User: The target is a DUF2188 domain-containing protein from Cupriavidus.

Target sequence: MIMTSRNIHVMPDHDRGWAVTVEGPNGATVLFPTEAEAIAAGTDAAKQDGVELFIHDRDGWIRERNSFEPVKHCQS

Starting nanobody, numbered sequentially along the chain: QVQLAESGGGLVQAGGSLRLSCAASGRAISSLDVGWFRQAPGKERDFVAGIIARSGGTYYADSVKGRFTITRDNYKNTLYLQMDSLKPEDTAVYYCKGIPADAKYTEENSVWGQGTLVTVSS

Predicted structure:
Amino acid sequence: MIMTSRNIHVMPDHDRGWAVTVEGPNGATVLFPTEAEAIAAGTDAAKQDGVELFIHDRDGWIRERNSFEPVKHCQS
Amino acid sequence: QVQLAESGGGLVQAGGSLRLSCAASGRAISSLDVGWFRQAPGKERDFVAGIIARSGGTYYADSVKGRFTITRDNYKNTLYLQMDSLKPEDTAVYYCKGIPADAKYTEENSVWGQGTLVTVSS
């Protein structure tokens, strides 16, 4: 049962560094001490799942979106 | 031109509930990455919760996870924030923010509402 894409977010985590979080109210979260480590892990997860990766700034809003979803081209 | 208008703020006792609305116009809310922010007196603006336009996926600040629920109704073109188990530290002006999902994430491409005040008394 596929209801929605489970995109991946890299977000600051209050006092514990950076979190890689799966979308949804029950999405899994993995903590990393640095933004670079979280981005590397989030990128690998998004590539594996074929979803988008959202990288957030320190105030929590999205600053970057990287899509790894399949792209369908109608012309050559 | 995209416009956002918040409503539903007010005074509520701790432990209570409140639902905020953010009506969008000028563009379908399903085409906007949207979210809620809040600013308490004397503090910086903090992120609260967001919805990704394309997936409908939700994400939350740790301080509100489990207590607040963000939803949208694409038919009514409205974003909602259901706030339960309210605490005095939730007192703030709440703002909705949107950005076209096909735009770069810059303040120039962003739209803010005017804000709605929520006061949680002990």

Reply: The structures and effects described here come from a structural model and are unverified predictions.

User: Would V34M in CDR1 with K104R in CDR3 tighten or loosen the grip on the target?

Reply: Tighten it, the model predicts, so both enter the working design. Met34 only grazes target Trp61, as valine did, and neither residue at 104 makes a lasting contact. Elsewhere, binder Phe47, Ile52 and Asp62 gain contacts with target Asp59, Ile62 and His14, respectively, while binder Ser55 loses its hydrogen bond to target Asn7. Any benefit looks indirect and can't be assigned to either mutation.

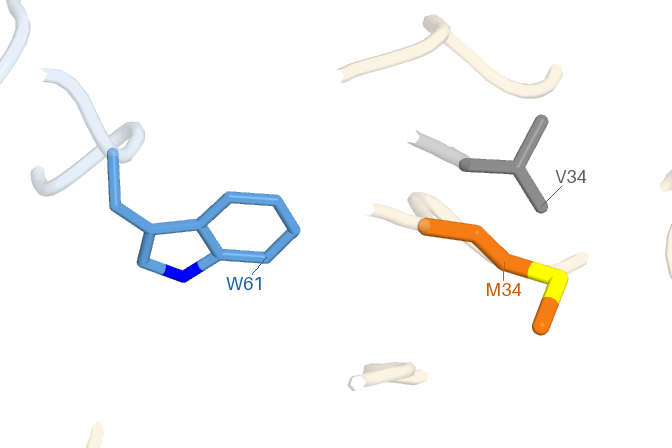
V34M beside target Trp61, with the old side chain gray, the new one orange and target residues blue. Each close-up shows one of several predicted models, with close polar atoms joined by dashes; the text counts only contacts that most of the models share.

User: Would you expect I99W in CDR3 to help this binder engage the target?

Reply: No, it should hinder engagement, so Ile99 stays. Tryptophan rests against target Trp61, which isoleucine hardly reached, but the binder shifts. Its Phe47 trades target Asp59 and Gly60 for Met11, and its Ile52 leaves target Ile62. The bulky ring may fit only by disturbing the surrounding interface.

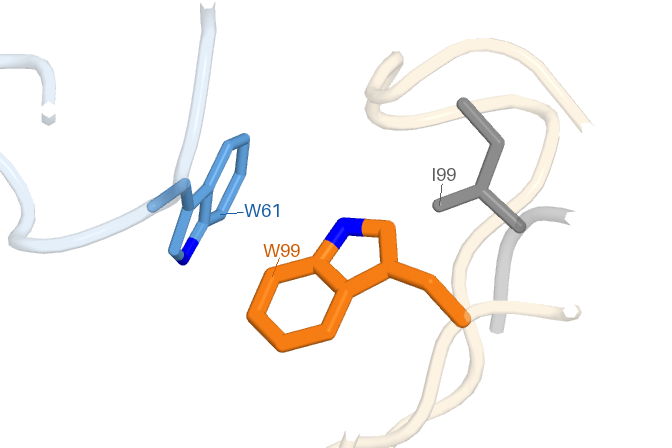
I99W beside target Trp61.

User: I only have budget for variants that improve binding. Does R54Y with Y59W, both in CDR2, qualify?

Reply: It qualifies; predicted binding goes up, and both are kept. Tyr54 gives up arginine's salt bridges to target Glu52 and Glu69. Trp59 retains tyrosine's packing against target His56 and Ile62, swaps Met11 for Trp61, and hydrogen bonds to His56 and the Gly60 backbone. These contacts plausibly outweigh the lost bridges, though the mutations arrive together.

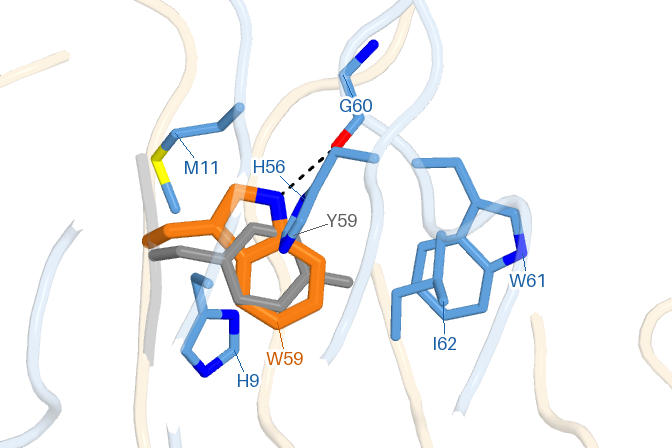
Y59W among target Met11, His56, Gly60, Trp61 and Ile62.

User: Briefly: I52S in CDR2 plus A101Q in CDR3, and binding?

Reply: Impairs it, by prediction, so neither is kept. Ile52 lies against target His9 and Phe54, whereas the small, polar serine reaches only Phe54. Gln101 just brushes target Arg65, as alanine did. Reduced nonpolar packing at 52 is a plausible cause, but it isn't isolated.

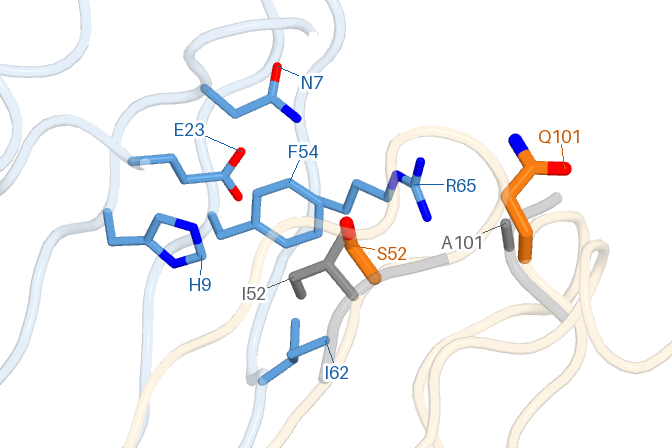
I52S and A101Q with target His9, Phe54 and Arg65.

User: Would G35H in CDR1 with S55W in CDR2 tighten or loosen the grip?

Reply: Loosen it greatly, the model predicts, and both are dropped. Gly35 sits at the edge of target Trp61, and Ser55 hydrogen bonds to target Glu23. The variant can't be placed reliably, so its contacts are unknown. Either large ring could crowd its site.

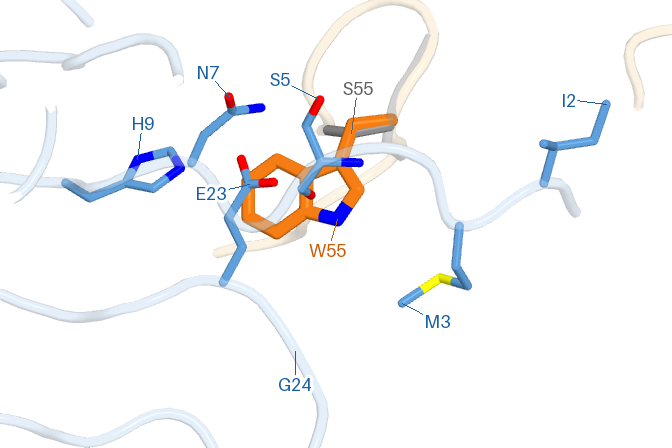
S55W laid onto the working design's pose, near target Asn7, His9 and Glu23.

User: Would you expect S55Q with W59Q, both in CDR2, to help engagement?

Reply: No, it should hinder engagement severely, so the working design stands. Again no dependable binding arrangement emerges. Glutamine can hydrogen bond, but it lacks the broad face Trp59 presents to target His56, Trp61 and Ile62. At 55 it may also disturb serine's bond to target Glu23.

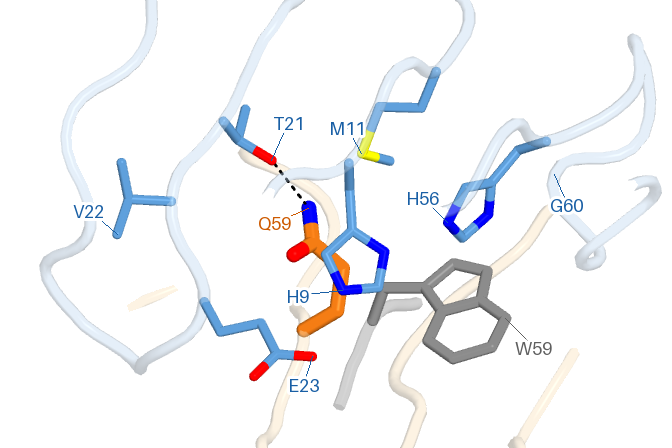
W59Q near target Met11, His56 and Gly60.

User: On my budget, does G57W in CDR2 qualify as an improvement?

Reply: It qualifies; predicted binding goes up, and Trp57 joins the working design. Glycine scarcely reached target Glu23, while tryptophan spreads over His9, Met11 and Glu23. Binder Trp59 also picks up target Met11, although binder Asp62 loses its hydrogen bond to target His14. The ring probably buries strand surface that glycine left uncovered.

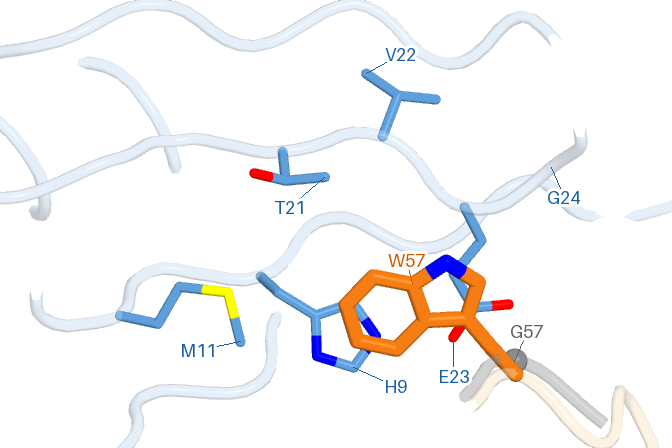
G57W against target His9, Met11 and Glu23.

User: Briefly: W57L at that same position, and binding?

Reply: Impairs it sharply in the model, so Trp57 stays. Leucine still meets target His9 and Glu23 but misses Met11. Being nonpolar is apparently not enough here; a branched side chain may cover this surface less well than a flat ring.

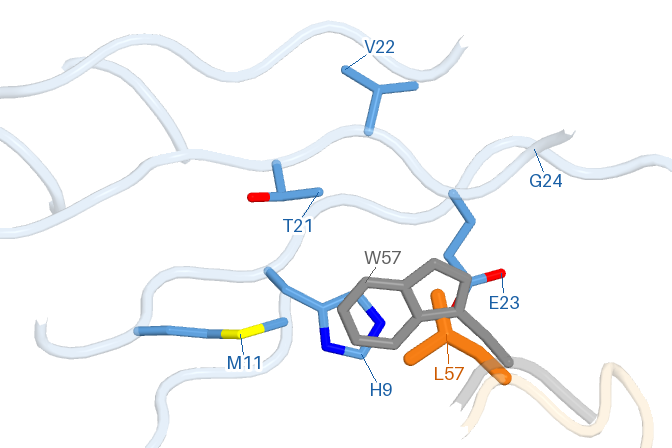
W57L near target His9, Met11 and Glu23.

User: Would Y105R in CDR3 tighten or loosen the grip?

Reply: Loosen it, as modelled, so Tyr105 remains. Tyrosine lies along target Trp61, Ile62, Arg63 and Arg65, while arginine finds no stable partner. Binder Asp33 and Glu107 gain contacts with target Ile62 and Trp61, evidently without compensating. A positive charge may be poorly suited to sitting beside the target's arginines.

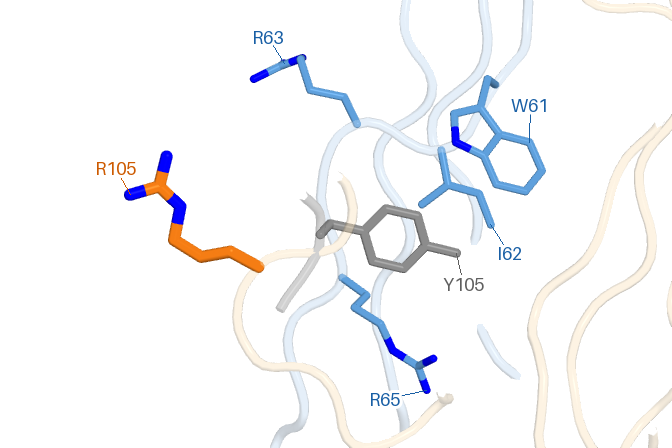
Y105R near target Trp61, Ile62, Arg63 and Arg65.

User: Would you expect T58A with W59Y, both in CDR2, to help engagement?

Reply: No, it should hinder engagement, and neither is kept. Position 58 has no steady contact before or after. Tyr59 retains target Met11, His56 and Ile62, but loses Trp61 and the hydrogen bonds to His56 and the Gly60 backbone. That points toward position 59, though T58A could affect the loop's shape.

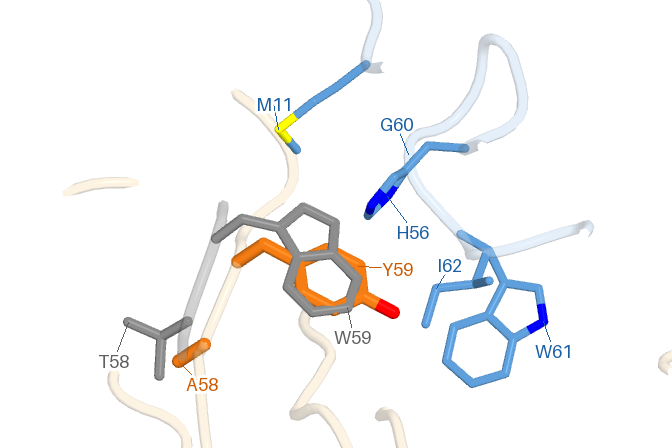
W59Y and T58A with target Met11, His56, Gly60, Trp61 and Ile62.

User: Does S55N in CDR2 earn a place in my budget?

Reply: It doesn't; predicted binding goes down, so Ser55 stays. Asparagine hydrogen bonds to target Glu23 just as serine does, so the contacts don't explain the loss.

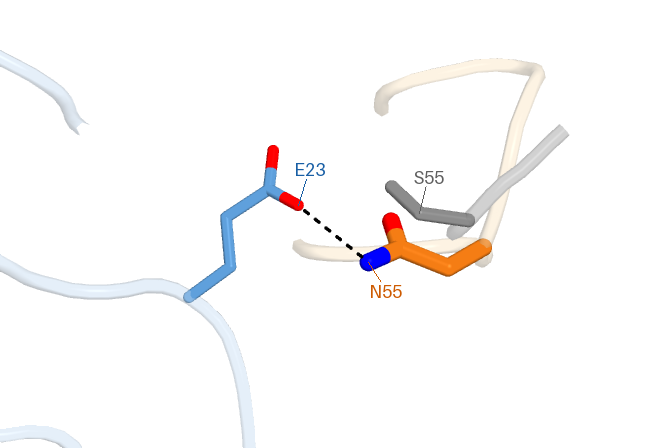
S55N beside target Glu23.

User: Briefly: I52R in CDR2 and binding?

Reply: No clear predicted effect, so Ile52 stays. Arginine's long side chain preserves the packing against target His9 and Phe54 and adds a salt bridge to Glu23. Meanwhile binder Asp33 loses its salt bridge to target Arg65, whose hydrogen bond to the binder's Ala101 backbone returns. The changes may roughly cancel.

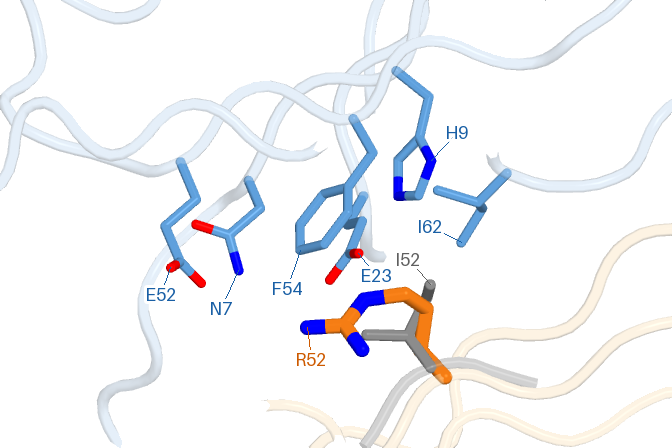
I52R near target His9, Glu23 and Phe54.

User: Would S55Y in CDR2 with Y105R in CDR3 tighten or loosen the grip?

Reply: Loosen it greatly, by prediction, so both are dropped. Tyr55 abandons target Glu23, instead touching Ser5 and Asn7 and hydrogen bonding to Glu52 and Glu69. Arg105 holds target Ile62 and Arg65, with a hydrogen bond to the Ile62 backbone, but misses Trp61 and Arg63. Y105R alone costs less, suggesting that Tyr55 adds to the damage despite its new contacts.

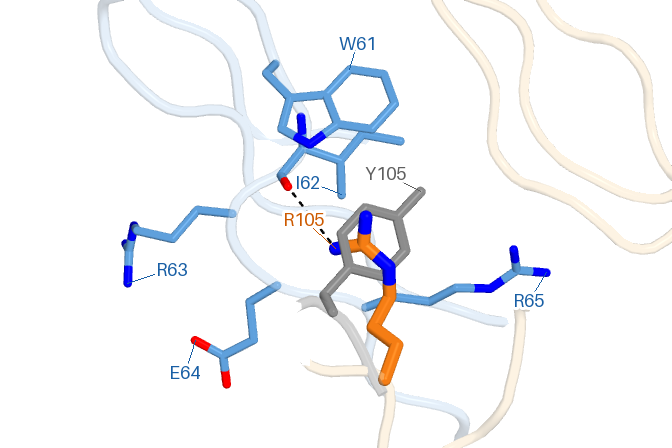
Y105R among target Trp61, Ile62, Arg63 and Arg65.

User: Would you expect Y54R in CDR2 to help engagement?

Reply: No, engagement seems unaffected in the model, and Tyr54 remains. Tyrosine has no lasting contact here, while arginine restores the salt bridges to target Glu52 and Glu69. Exposed charge pairs often gain little because they compete with water. This also suggests that Y59W supplied the earlier gain when paired with R54Y.

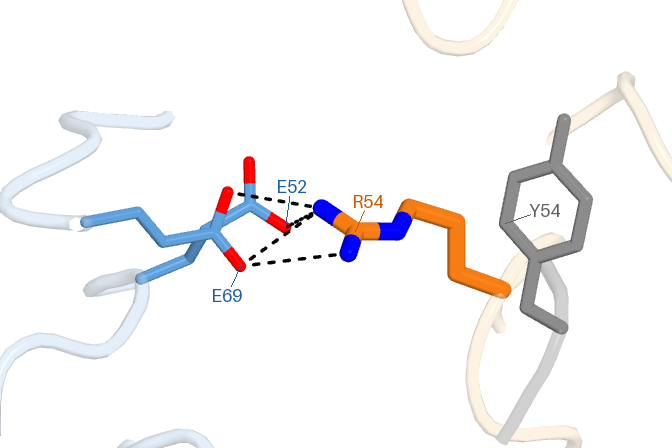
Y54R near target Glu52 and Glu69.

User: Is G35N in CDR1 with Y105K in CDR3 worth my budget?

Reply: It isn't; predicted binding falls steeply, and neither is kept. Lys105 makes none of tyrosine's contacts along target Trp61 to Arg65, although binder Thr106 picks up Arg63. Asn35 only skims target Trp61, like glycine, yet binder Trp59 loses its contact with that residue. Both mutations could contribute.

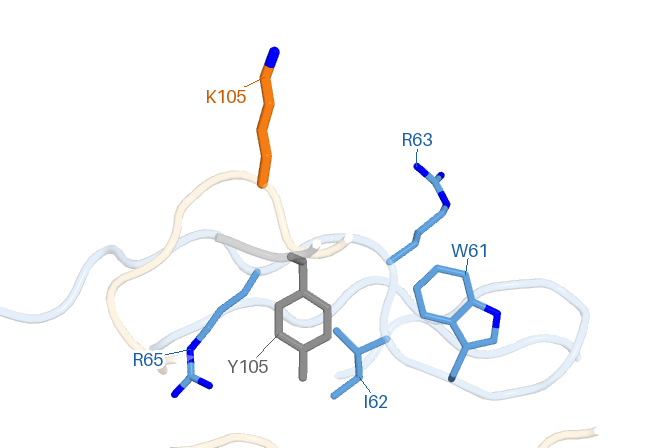
Y105K near target Trp61, Ile62, Arg63 and Arg65.

User: Briefly: G35W in CDR1 and binding?

Reply: Impairs it severely in the model, so Gly35 stays. Unlike glycine, tryptophan hydrogen bonds to the target's Gly60 backbone and presses against Ile62. However, binder Phe47 and Trp59 both lose target Trp61. Glycine probably leaves room for that ring to settle in, which would fit the poor results of the other variants with a side chain at 35.

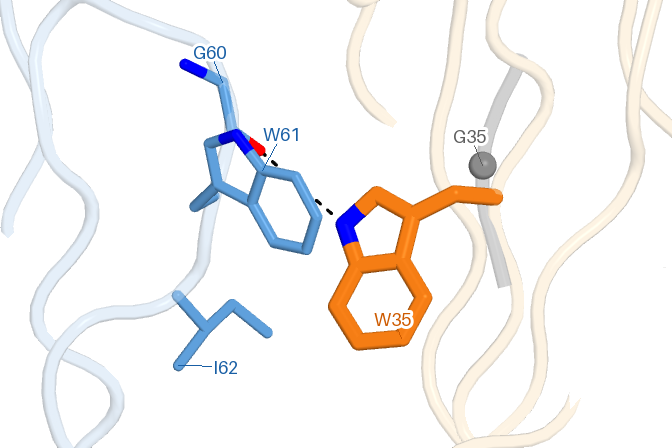
G35W among target Gly60, Trp61 and Ile62.

User: Would W57F in CDR2 tighten or loosen the grip?

Reply: Neither, likely; predicted binding is about level, and Trp57 stays. Phenylalanine keeps target His9 and Glu23 and loses Met11, just as leucine does. Since leucine fares far worse, a flat aromatic face seems to matter more than reaching Met11.

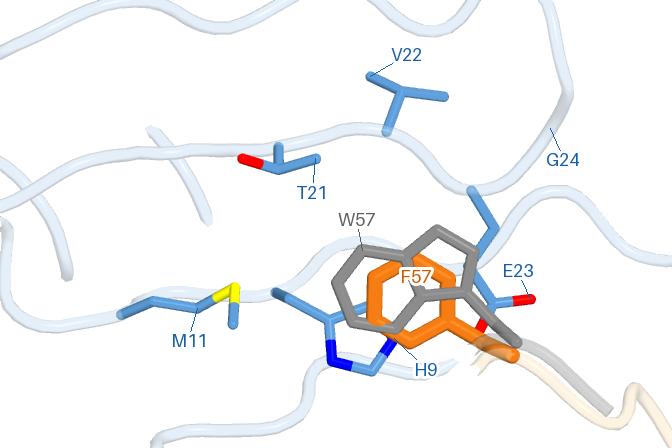
W57F near target His9, Met11 and Glu23.

User: Would you expect A53D with W59Y, both in CDR2, to help engagement?

Reply: No, it should hinder engagement greatly, so both are dropped. Asp53 forms a salt bridge with target Arg65, which alanine only grazed. Tyr59 keeps tryptophan's packing partners but again lacks its hydrogen bonds to target His56 and Gly60. The drop exceeds that of T58A with W59Y, so aspartate may carry its own cost, perhaps by sharing Arg65 with the like-charged binder Asp33.

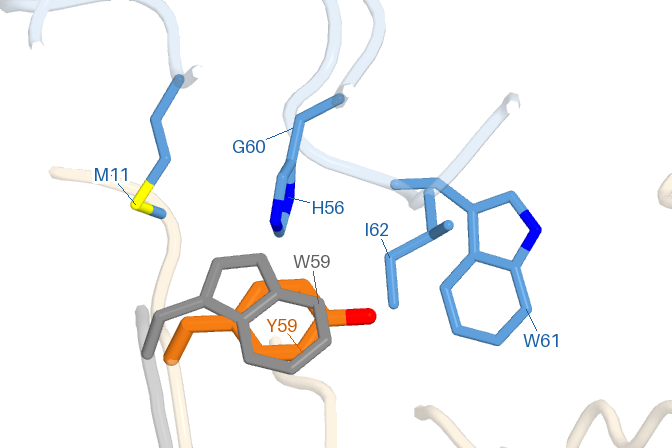
W59Y among target Met11, His56, Gly60, Trp61 and Ile62.

User: Does D33F with G35R, both in CDR1, qualify for my budget?

Reply: It doesn't; predicted binding goes far down, and neither is kept. The model finds no trustworthy placement for this variant. Phenylalanine can't make Asp33's salt bridge to target Arg65, and arginine at 35 would probably crowd target Trp61, but their effects can't be separated.

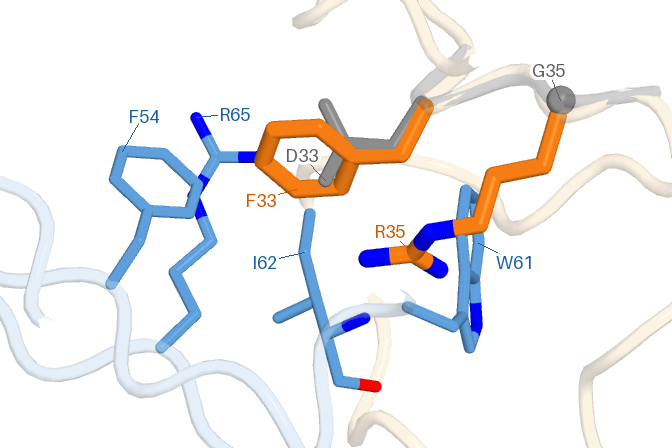
D33F and G35R laid onto the working design's pose, near target Trp61, Ile62 and Arg65.

User: Which design comes out best, and what does this target want from a binder?

Reply: The best carries V34M, R54Y, G57W, Y59W and K104R. It has a confidently modelled interface and is predicted to bind far better than the start.

Final sequence: QVQLAESGGGLVQAGGSLRLSCAASGRAISSLDMGWFRQAPGKERDFVAGIIAYSGWTWYADSVKGRFTITRDNYKNTLYLQMDSLKPEDTAVYYCKGIPADARYTEENSVWGQGTLVTVSS

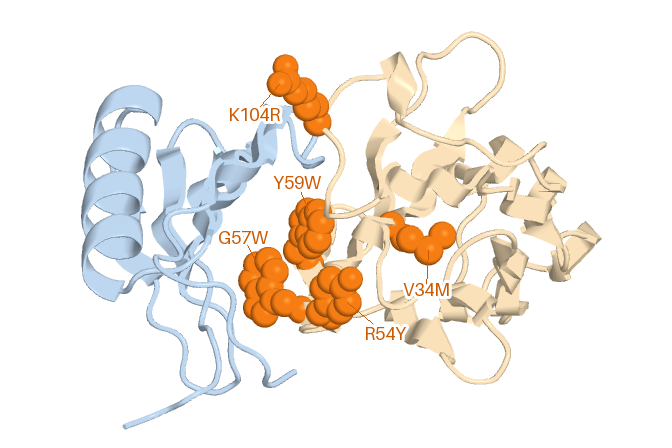
The final complex, with the target pale blue, the binder pale orange and side chains that differ from the start as orange spheres.

The predictions favor aromatic coverage of two target regions. On the strand surface around His9 and Met11, with neighboring Glu23, binder position 57 wants tryptophan or phenylalanine. At the loop holding target Gly60, Trp61 and Ile62, they favor binder Trp59, which combines packing with hydrogen bonds to target His56 and Gly60. Binder Phe37, Phe47, Lys97 and Tyr105 also surround target Trp61, with Tyr105 extending to Arg63 and Arg65.

Around this core, they favor glycine at binder position 35, serine at 55 facing target Glu23, and isoleucine or arginine at 52 against target His9 and Phe54. Binder Asp33 pairs with target Arg65, though its value is never isolated. Position 54 accepts tyrosine or arginine.

The predictions argue against added bulk at 35, 55 or 99, leucine at 57, and a positive charge in place of Tyr105. Added salt bridges bring no clear gain here, and new contacts tend not to pay when they displace the packing around target Trp61.